# Mutating a nanobody against a His-Me finger endonuclease domain

The target is a His-Me finger endonuclease beta4-alpha2 domain-containing protein from the Patescibacteria group.

Target sequence: MTKSSNKFVVAKKDIVAPQEIMVEKGDIGVIKSENKNHASIFFIRIWKQVELGVDDFEVIDVRKTGDGFSKKICNVCHKLKKTKEFAKNQNAINNRSVRRPSCKDCRIKMEGAGISRTDRIKWLKEKPVNEPFVCPICKKRTIAGVTSKVVLEHDHHTGKPGGWICDSCNTGIGRFKDDVELLKSAIEFLKKSY

Starting nanobody, numbered sequentially rather than by an antibody scheme: QVQLQESGGGLVQAGGSLRLSCAASGNVGDIKVMGWYRQAPGKEREFVAGISDGYTQYADSVKGRFTISRDNAKNTVYLQMNSLKPEDTAVYYCAAYLRLERKFYWGQGTQVTVSS

Here is the predicted structure of the unmutated complex.
């Protein structure tokens, strides 16, 4: 195993590759092999190896990207974008601007549907407040609004509420993108790893 | 989604020229790249030429002989094919890649036949 770092590139153009593969301008990739005229590049967004001419890409130092630089790589689409295309995180601290790891375009696509006004009104009638509450996910027994924050979980694709759960479980499901298949992967990992 | 309509194919003698046209309709604002593929009998479909934002791309086998161009007002791309050879004989398909859908759309194809 070599200790040399991978050679990263950015696509300079939109390129139609063989087998109807599209490399888009800004796509980040890793050189797998190269000669004087061409390079075989593995592109992260499409997860495919594509041959490009040397004029179709530019070598970049990925360590010189991010919040402290003019350009940042989106952790969703894996395109090199201007840092201003990433929304600022709340509470900039110590005169530093911290920006979201995904670009504004990808965040808009990921936010999905909100809860409808009709559903919100319906479910608020059932909100546990200052009463015994058992989170249906973690089974923790609390006093809603006192020893636990209870939130209304919803499907980000449809906007449909799923029910009242504790804030910790809602955050945890959110880290798995509300995706049952990712949660199943976490279960399988736990069963096999320990 | 988009619809693509090709025209301009036909029979031509080796050394001759043809101009193909492809008109796009539907969600044309999402088109990132338009271009041409071709498929000869018994072979896989292969890339010929593409155009995006004033940038053009050609397969090595057609460079210097074929020219792709675009009329943005008409949402139409053209393929000027010069110095045609019998090996250029194929069904030529217009293709569009839509950025948001990240999907290729295809026309019905137009036959180009180059006789010796």
């Amino acid at each position: 195993m070599t200790k040399s770092s991978n050679k990263f590139v950015v696509a300079k153009k939109d390129i139609v590759a063989p087998q109807e593969i599209m490399v888009e301008k800004g796509d980040i990739g890793v050189i797998k092999s190269e000669n004087k005229n061409h390079a075989s590049i593995f592109f992260i967004r499409i997860w495919k190896q594509v041959e490009l001419g040397v004029d179709d890409f530019e070598v970049i130092d990925v360590r010189k990207t991010g919040d402290g630089f003019s350009k940042k790589i989106c952790n969703v689409c894996h395109k090199l974008k201007k840092t201003k295309e990433f929304a600022k995180n709340q509470n900039a601290i110590n005169n530093r601007s911290v920006r979201r790891p995904s670009c504004k375009d990808c965040r808009i696509k990921m936010e999905g549907a909100g809860i409808s006004r009709t559903d919100r009104i319906k479910w608020l009638k059932e909100k546990p407040v200052n009463e015994p509450f058992v989170c249906p996910i973690c089974k923790k027994r609390t006093i809603a609004g006192v020893t636990s924050k209870v939130v209304l979980e919803h499907d980000h694709h449809t906007g449909k509420p799923g029910g009242w759960i504790c804030d910790s479980c809602n955050t945890g499901i959110g880290r798995f993108k509300d995706d049952v298949e990712l949660l199943k992967s976490a279960i399988e990992f736990l069963k096999k790893s320990y | 989604q988009v619809q693509l309509q090709e025209s301009g194919g036909g029979l031509v003698q080796a050394g001759g020229s043809l101009r193909l046209s492809c008109a796009a309709s539907g969600n044309v604002g999402d088109i990132k790249v338009m271009g041409w593929y071709r498929q000869a009998p018994g072979k896989e479909r292969e890339f010929v030429a593409g155009i995006s934002d004033g940038y053009t791309q050609y397969a090595d086998s057609v460079k210097g002989r074929f020219t792709i161009s675009r009329d943005n007002a008409k949402n139409t791309v053209y393929l000027q094919m010069n110095s045609l050879k019998p090996e250029d004989t194929a069904v030529y398909y217009c293709a569009a890649y839509l950025r948001l859908e990240r999907k290729f759309y295809w026309g019905q194809g137009t036959q180009v036949t180059v006789s010796s």

All structures and outcomes here are computed, so they are plausible predictions that no experiment has checked.

## CDR2 beside target Lys13 to Ile15

The first variant changes binder tyrosine 55 to phenylalanine. The tyrosine lies against target Lys13, Asp14 and Ile15. The variant underperforms the starting design in silico and has no reliable docked position. Only a hydroxyl is gone, which suggests that this charged loop prefers a polar neighbour.

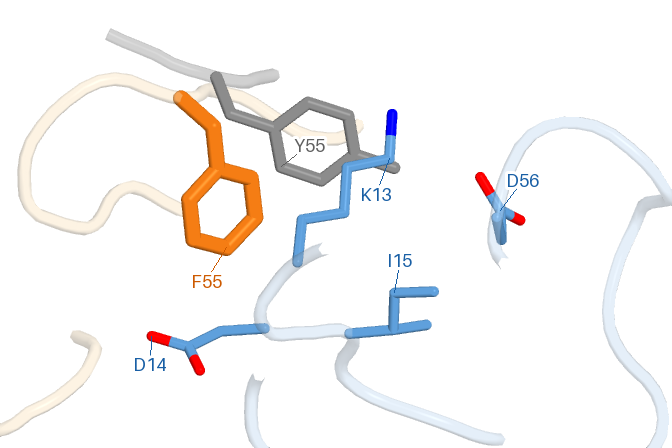
Tyrosine 55 to phenylalanine near target Lys13, Asp14 and Ile15, with the old side chain gray, the new one orange and target residues blue. Dashes in these pictures mark polar contacts in a single prediction; only those that persist from model to model count as bonds in the text.

Changing the same tyrosine 55 to asparagine leaves predicted affinity about level. Asn55 touches only target Lys13, and binder Tyr37 loses contact with target Val16. The ring seems dispensable if its replacement is polar. The starting nanobody remains the working design.

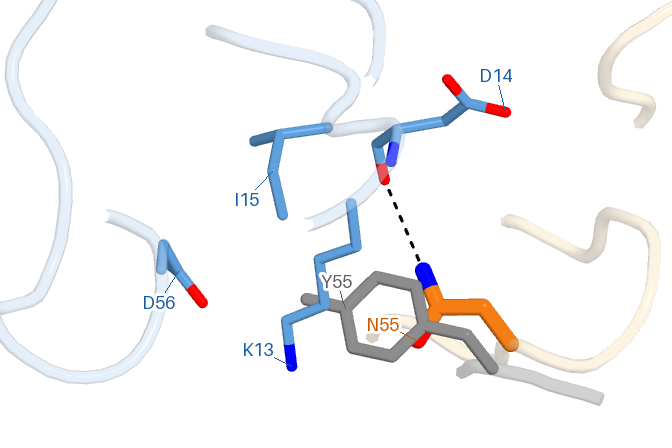
Tyrosine 55 to asparagine, with target Lys13, Asp14 and Ile15.

## The CDRs around target Asp14, Met22 and Glu24

The next variant pairs lysine 32 to leucine with phenylalanine 104 to arginine. Lys32, in CDR1, forms a salt bridge with target Asp14, while Phe104, in CDR3, covers target Val16, Glu20, Ile21 and Met22. The result is a poorer predicted binder that the model cannot place with confidence. Either losing the salt bridge or putting a charge on a largely hydrophobic patch could be responsible.

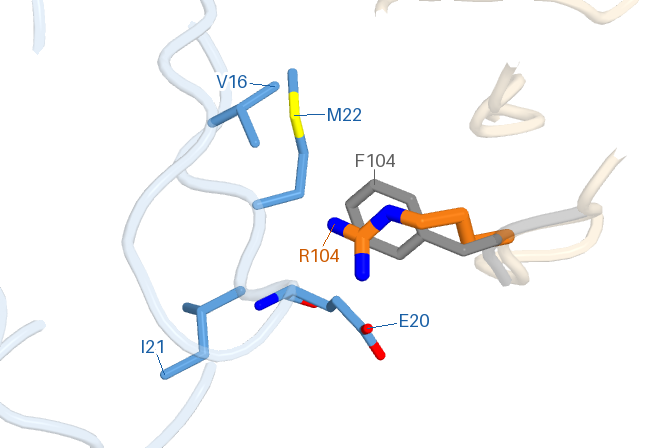
Phenylalanine 104 to arginine, laid onto the earlier pose, with target Val16, Glu20, Ile21 and Met22.

Within CDR3, leucine 100 to phenylalanine comes with arginine 102 to phenylalanine. Leu100 only grazes target Lys109. Arg102 pairs with target Glu24, rests against target Arg45 and lies near target Lys79. Predicted affinity decreases, and the binding mode becomes uncertain. Losing the ion pair may matter, though the added bulk at 100 cannot be excluded.

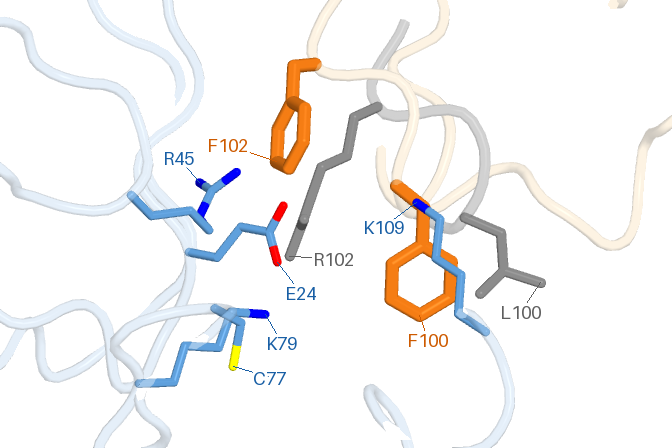
Leucine 100 and arginine 102 to phenylalanine, with target Glu24, Arg45, Lys79 and Lys109.

Another pair is glutamine 57 to arginine and arginine 102 to aspartate. Gln57, in CDR2, touches target Ile15 and hydrogen-bonds to the backbone of target Val16, while Arg102 holds target Glu24. This variant is expected to be a weaker binder, and no dependable complex emerges. Aspartate might suit the nearby positive charges, but it would face Glu24, and arginine may fit poorly at 57. The effects cannot be separated.

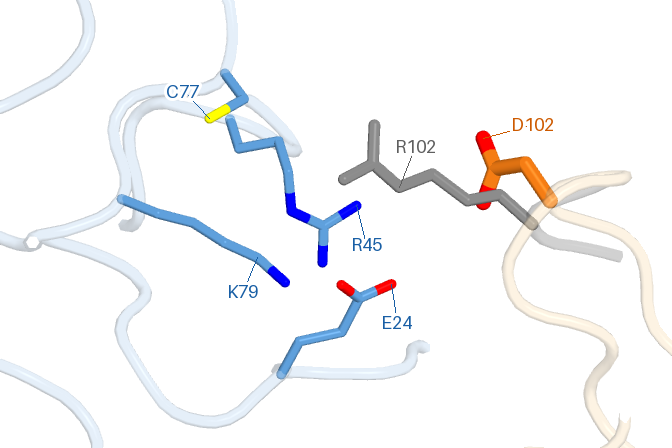
Arginine 102 to aspartate, laid onto the earlier pose, with target Glu24, Arg45 and Lys79.

Lysine 32 to arginine is then combined with tyrosine 55 to asparagine, replacing the salt-bridge partner of target Asp14 and the ring against target Lys13 to Ile15. The combination outperforms the working design in silico and takes its place. Arg32 forms salt bridges with both Asp14 and Glu24 on the target, despite the like charge of target Lys79 nearby. Asn55 touches Lys13 and hydrogen-bonds to the Asp14 backbone, while binder Tyr37 again leaves target Val16. Since Asn55 alone made little difference, the gain probably depends on arginine's broad guanidinium group spanning the acids.

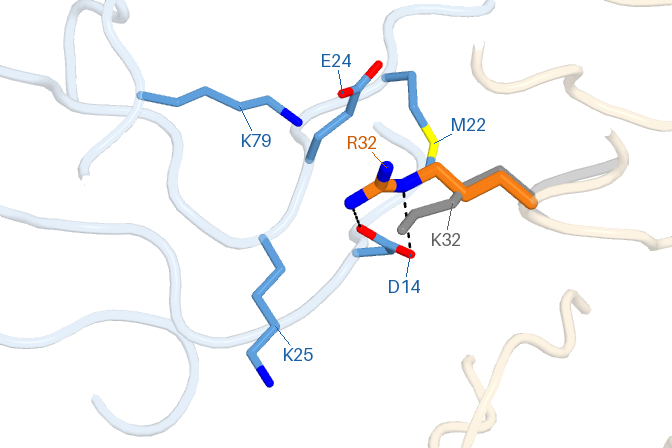
Lysine 32 to arginine, with target Asp14, Glu24 and Lys79.

On this background, glutamine 57 to valine alters a side chain that lies along target Ile15 and Val16 and bonds to the Val16 backbone. Predicted affinity decreases sharply, with no trustworthy placement. Valine matches the hydrophobic neighbours, but it is short and has no polar tip, so the backbone hydrogen bond probably matters.

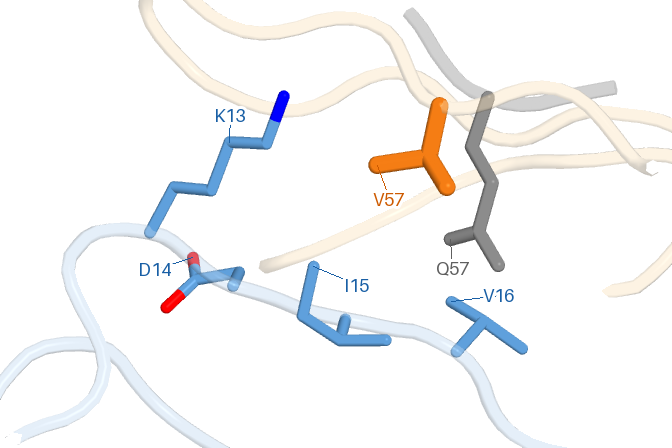
Glutamine 57 to valine, with target Ile15 and Val16.

Arginine 32 to phenylalanine replaces the link to target Asp14 and Glu24. This is a much poorer predicted binder, and its docking is unresolved. A ring cannot pair with carboxylates, so the site appears to want a positive charge, consistent with the earlier variant carrying leucine.

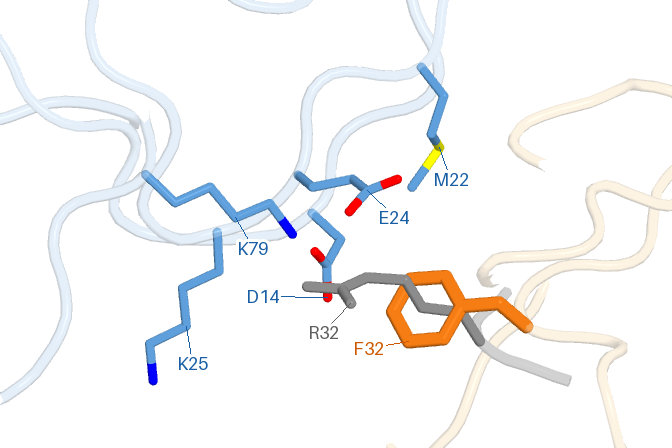
Arginine 32 to phenylalanine, with target Asp14, Glu24 and Lys79.

## CDR3 facing target Met22 and Glu24

Tyrosine 97 to phenylalanine is tried alongside arginine 99 to tyrosine. Tyr97 rests on target Met22 and Glu24 and hydrogen-bonds to the latter, whereas Arg99 has no consistent target contact. The pair underperforms badly in silico and yields no credible complex. The missing Tyr97 hydroxyl is a suspect, but this variant does not isolate it.

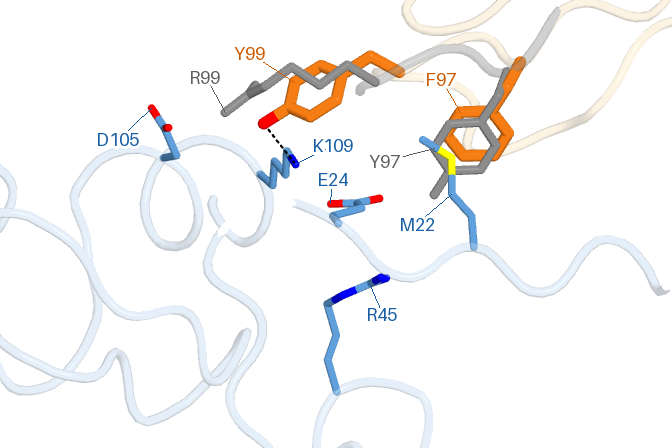
Tyrosine 97 to phenylalanine and arginine 99 to tyrosine, with target Met22, Glu24 and Lys109.

A related variant joins tyrosine 97 to phenylalanine with leucine 100 to glutamine, changing the partner of target Met22 and Glu24 and the residue that brushes target Lys109. It is expected to be a far weaker binder, again without a settled orientation. Suspicion falls on the shared mutation at 97.

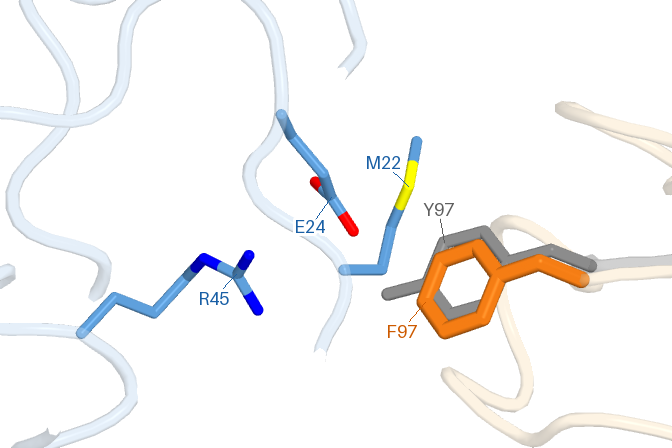
Tyrosine 97 to phenylalanine, with target Met22, Glu24 and Arg45.

Tyrosine 97 to phenylalanine by itself removes just the hydroxyl that bonds to target Glu24. Predicted affinity decreases steeply, and the model finds no convincing fit. This mutation is enough to account for both preceding results, most likely because the Glu24 carboxylate needs that hydrogen-bond donor.

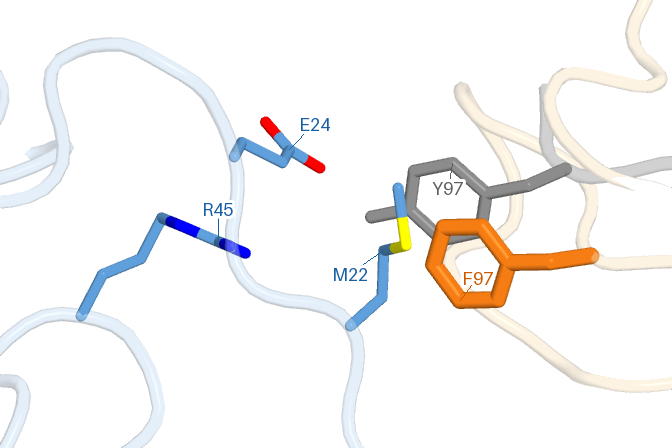
Tyrosine 97 to phenylalanine alone, with target Met22, Glu24 and Arg45.

Further along CDR3, glutamate 101 to serine changes a residue with no regular hold on the target. The variant is a better predicted binder and becomes the working design, retaining Arg32 and Asn55. Ser101 makes no lasting contact either, so contacts do not explain the gain. An effect on loop shape or overall charge is possible.

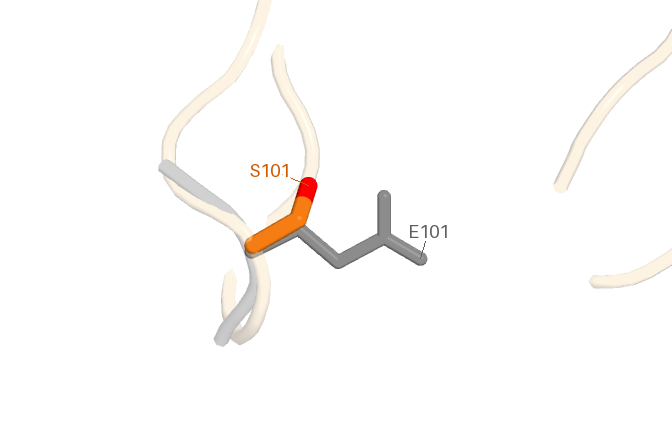
Glutamate 101 to serine, with no target residue close enough to draw.

## CDR1, CDR2 and CDR3 around the acidic pair

Arginine 32 to lysine and asparagine 55 to tyrosine together restore the original residues. Arg32 bridges target Asp14 and Glu24, and Asn55 touches target Lys13 and bonds to the Asp14 backbone. In silico, the reversion underperforms the working design. Lys32 touches both acids but forms a salt bridge only with Asp14, while Tyr55 lies on Lys13 and Ile15 without the backbone bond. Both polar losses may contribute.

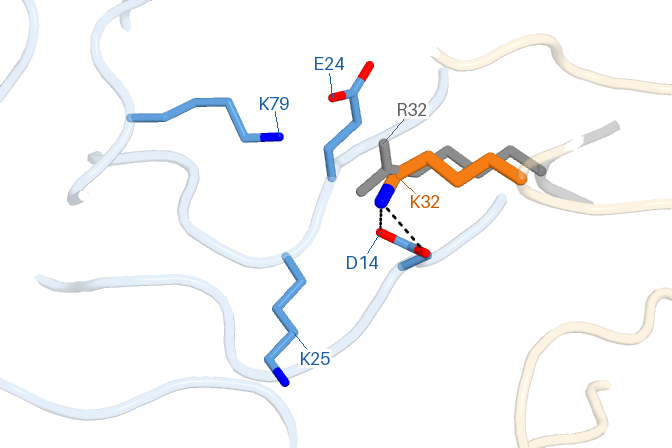
Arginine 32 to lysine, with target Asp14, Glu24 and Lys79.

Tyrosine 97 to proline replaces the whole side chain that meets target Met22 and Glu24. The variant is expected to be a much weaker binder, and where it would sit is unclear. Like phenylalanine, proline cannot donate a hydrogen bond to Glu24, and it may also distort the base of CDR3.

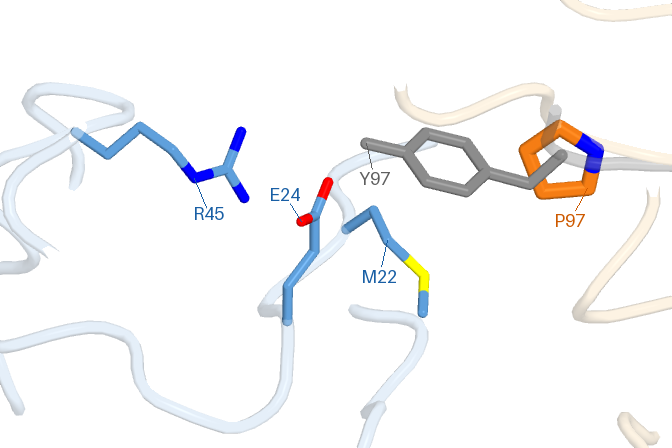
Tyrosine 97 to proline, laid onto the earlier pose, with target Met22, Glu24 and Arg45.

## The CDR2 tip near target Asp14 and Lys25

Glycine 54 to asparagine adds a side chain where the binder has no persistent target contact. Predicted affinity increases, and Asn54 joins the working design. It touches target Lys13, Asp14 and Lys25 and hydrogen-bonds to both the backbone and side chain of Asp14. Binder Ser52 also regains a hydrogen bond to Asp14 that was present in the starting design. A small polar group seems to fill out the network around that acid.

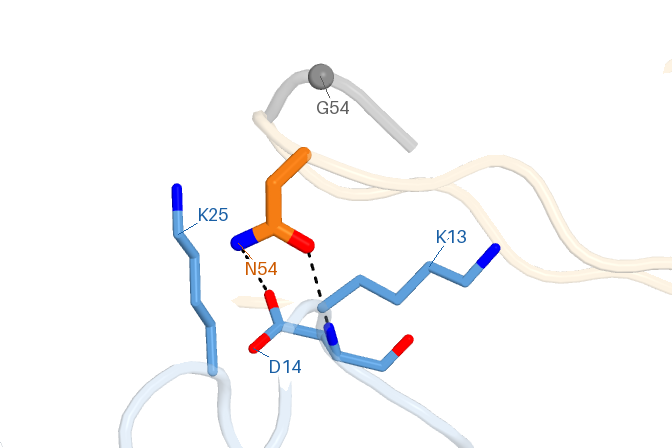
Glycine 54 to asparagine, with the old binder laid onto the new pose, beside target Lys13, Asp14 and Lys25.

Asparagine 54 to aspartate is paired with asparagine 55 to tyrosine. Both asparagines touch target Lys13 and hydrogen-bond to target Asp14. The outcome is a far poorer predicted binder. Asp54 forms a salt bridge with target Lys25 but gives up Asp14, while Tyr55 lies against target Lys13 to Ile15 and keeps the backbone bond. Binder Ser52 loses Asp14, and binder Gln57 loses Ile15. Repulsion between the aspartates plausibly disrupts the network, although the tyrosine may share responsibility.

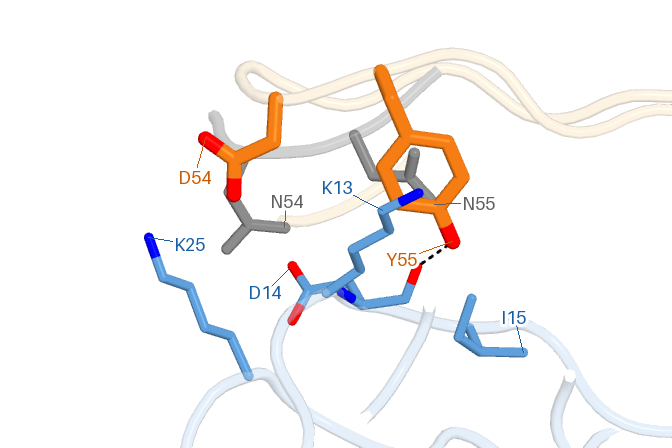
Asparagine 54 to aspartate and asparagine 55 to tyrosine, with target Lys13, Asp14, Ile15 and Lys25.

Asparagine 54 to threonine swaps the amide that meets target Lys13, Asp14 and Lys25 for a hydroxyl. The variant performs about equally in silico, and Asn54 stays. Thr54 touches both lysines and preserves the hydrogen bonds to Asp14, suggesting that a small, neutral donor is what counts.

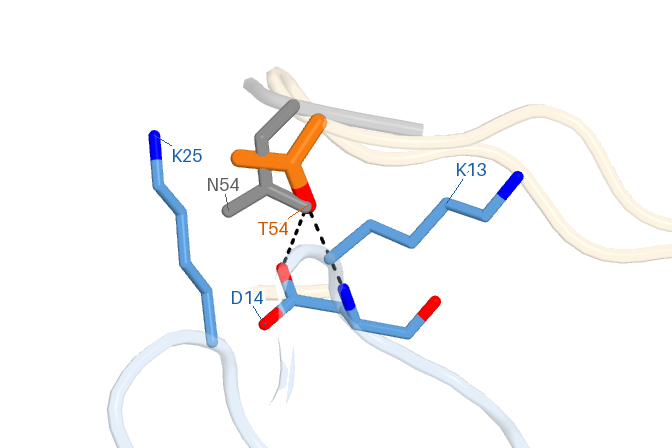
Asparagine 54 to threonine, with target Lys13, Asp14 and Lys25.

## What the target asks of a binder

The best design carries lysine 32 to arginine, glycine 54 to asparagine, tyrosine 55 to asparagine and glutamate 101 to serine. It is expected to be a much stronger binder than the starting nanobody, though its modelled interface is only moderately certain.

Final sequence: QVQLQESGGGLVQAGGSLRLSCAASGNVGDIRVMGWYRQAPGKEREFVAGISDNNTQYADSVKGRFTISRDNAKNTVYLQMNSLKPEDTAVYYCAAYLRLSRKFYWGQGTQVTVSS

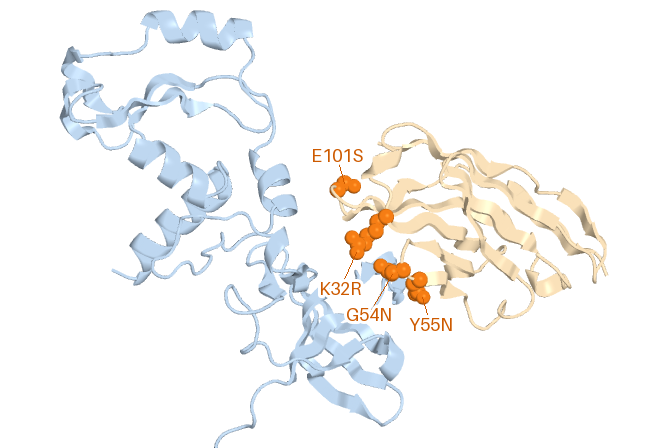
The final complex, with the target pale blue, the binder pale orange and side chains that differ from the start as orange spheres.

The predictions favor a binder organised around target Asp14 and Glu24. They prefer arginine at 32 to span the acids, tyrosine at 97 to donate a hydrogen bond to Glu24, and asparagine or threonine at 54 to bond with Asp14. Asn55 and Gln57 suit the exposed target backbone at Asp14 and Val16. Serine is preferred to glutamate at 101, for reasons the contacts do not reveal.

Binder Arg102 on target Glu24 and binder Phe104 on target Glu20 and Met22 look worth keeping, though neither was mutated alone. Binder Val33, Arg45, Phe47, Ser52 and Trp106 also contribute contacts but were never varied.

The predictions disfavor trading polar groups for purely hydrophobic ones at 32, 55, 57 or 97. More tentatively, they also argue against placing an acid beside the target's own, at 54 or 102.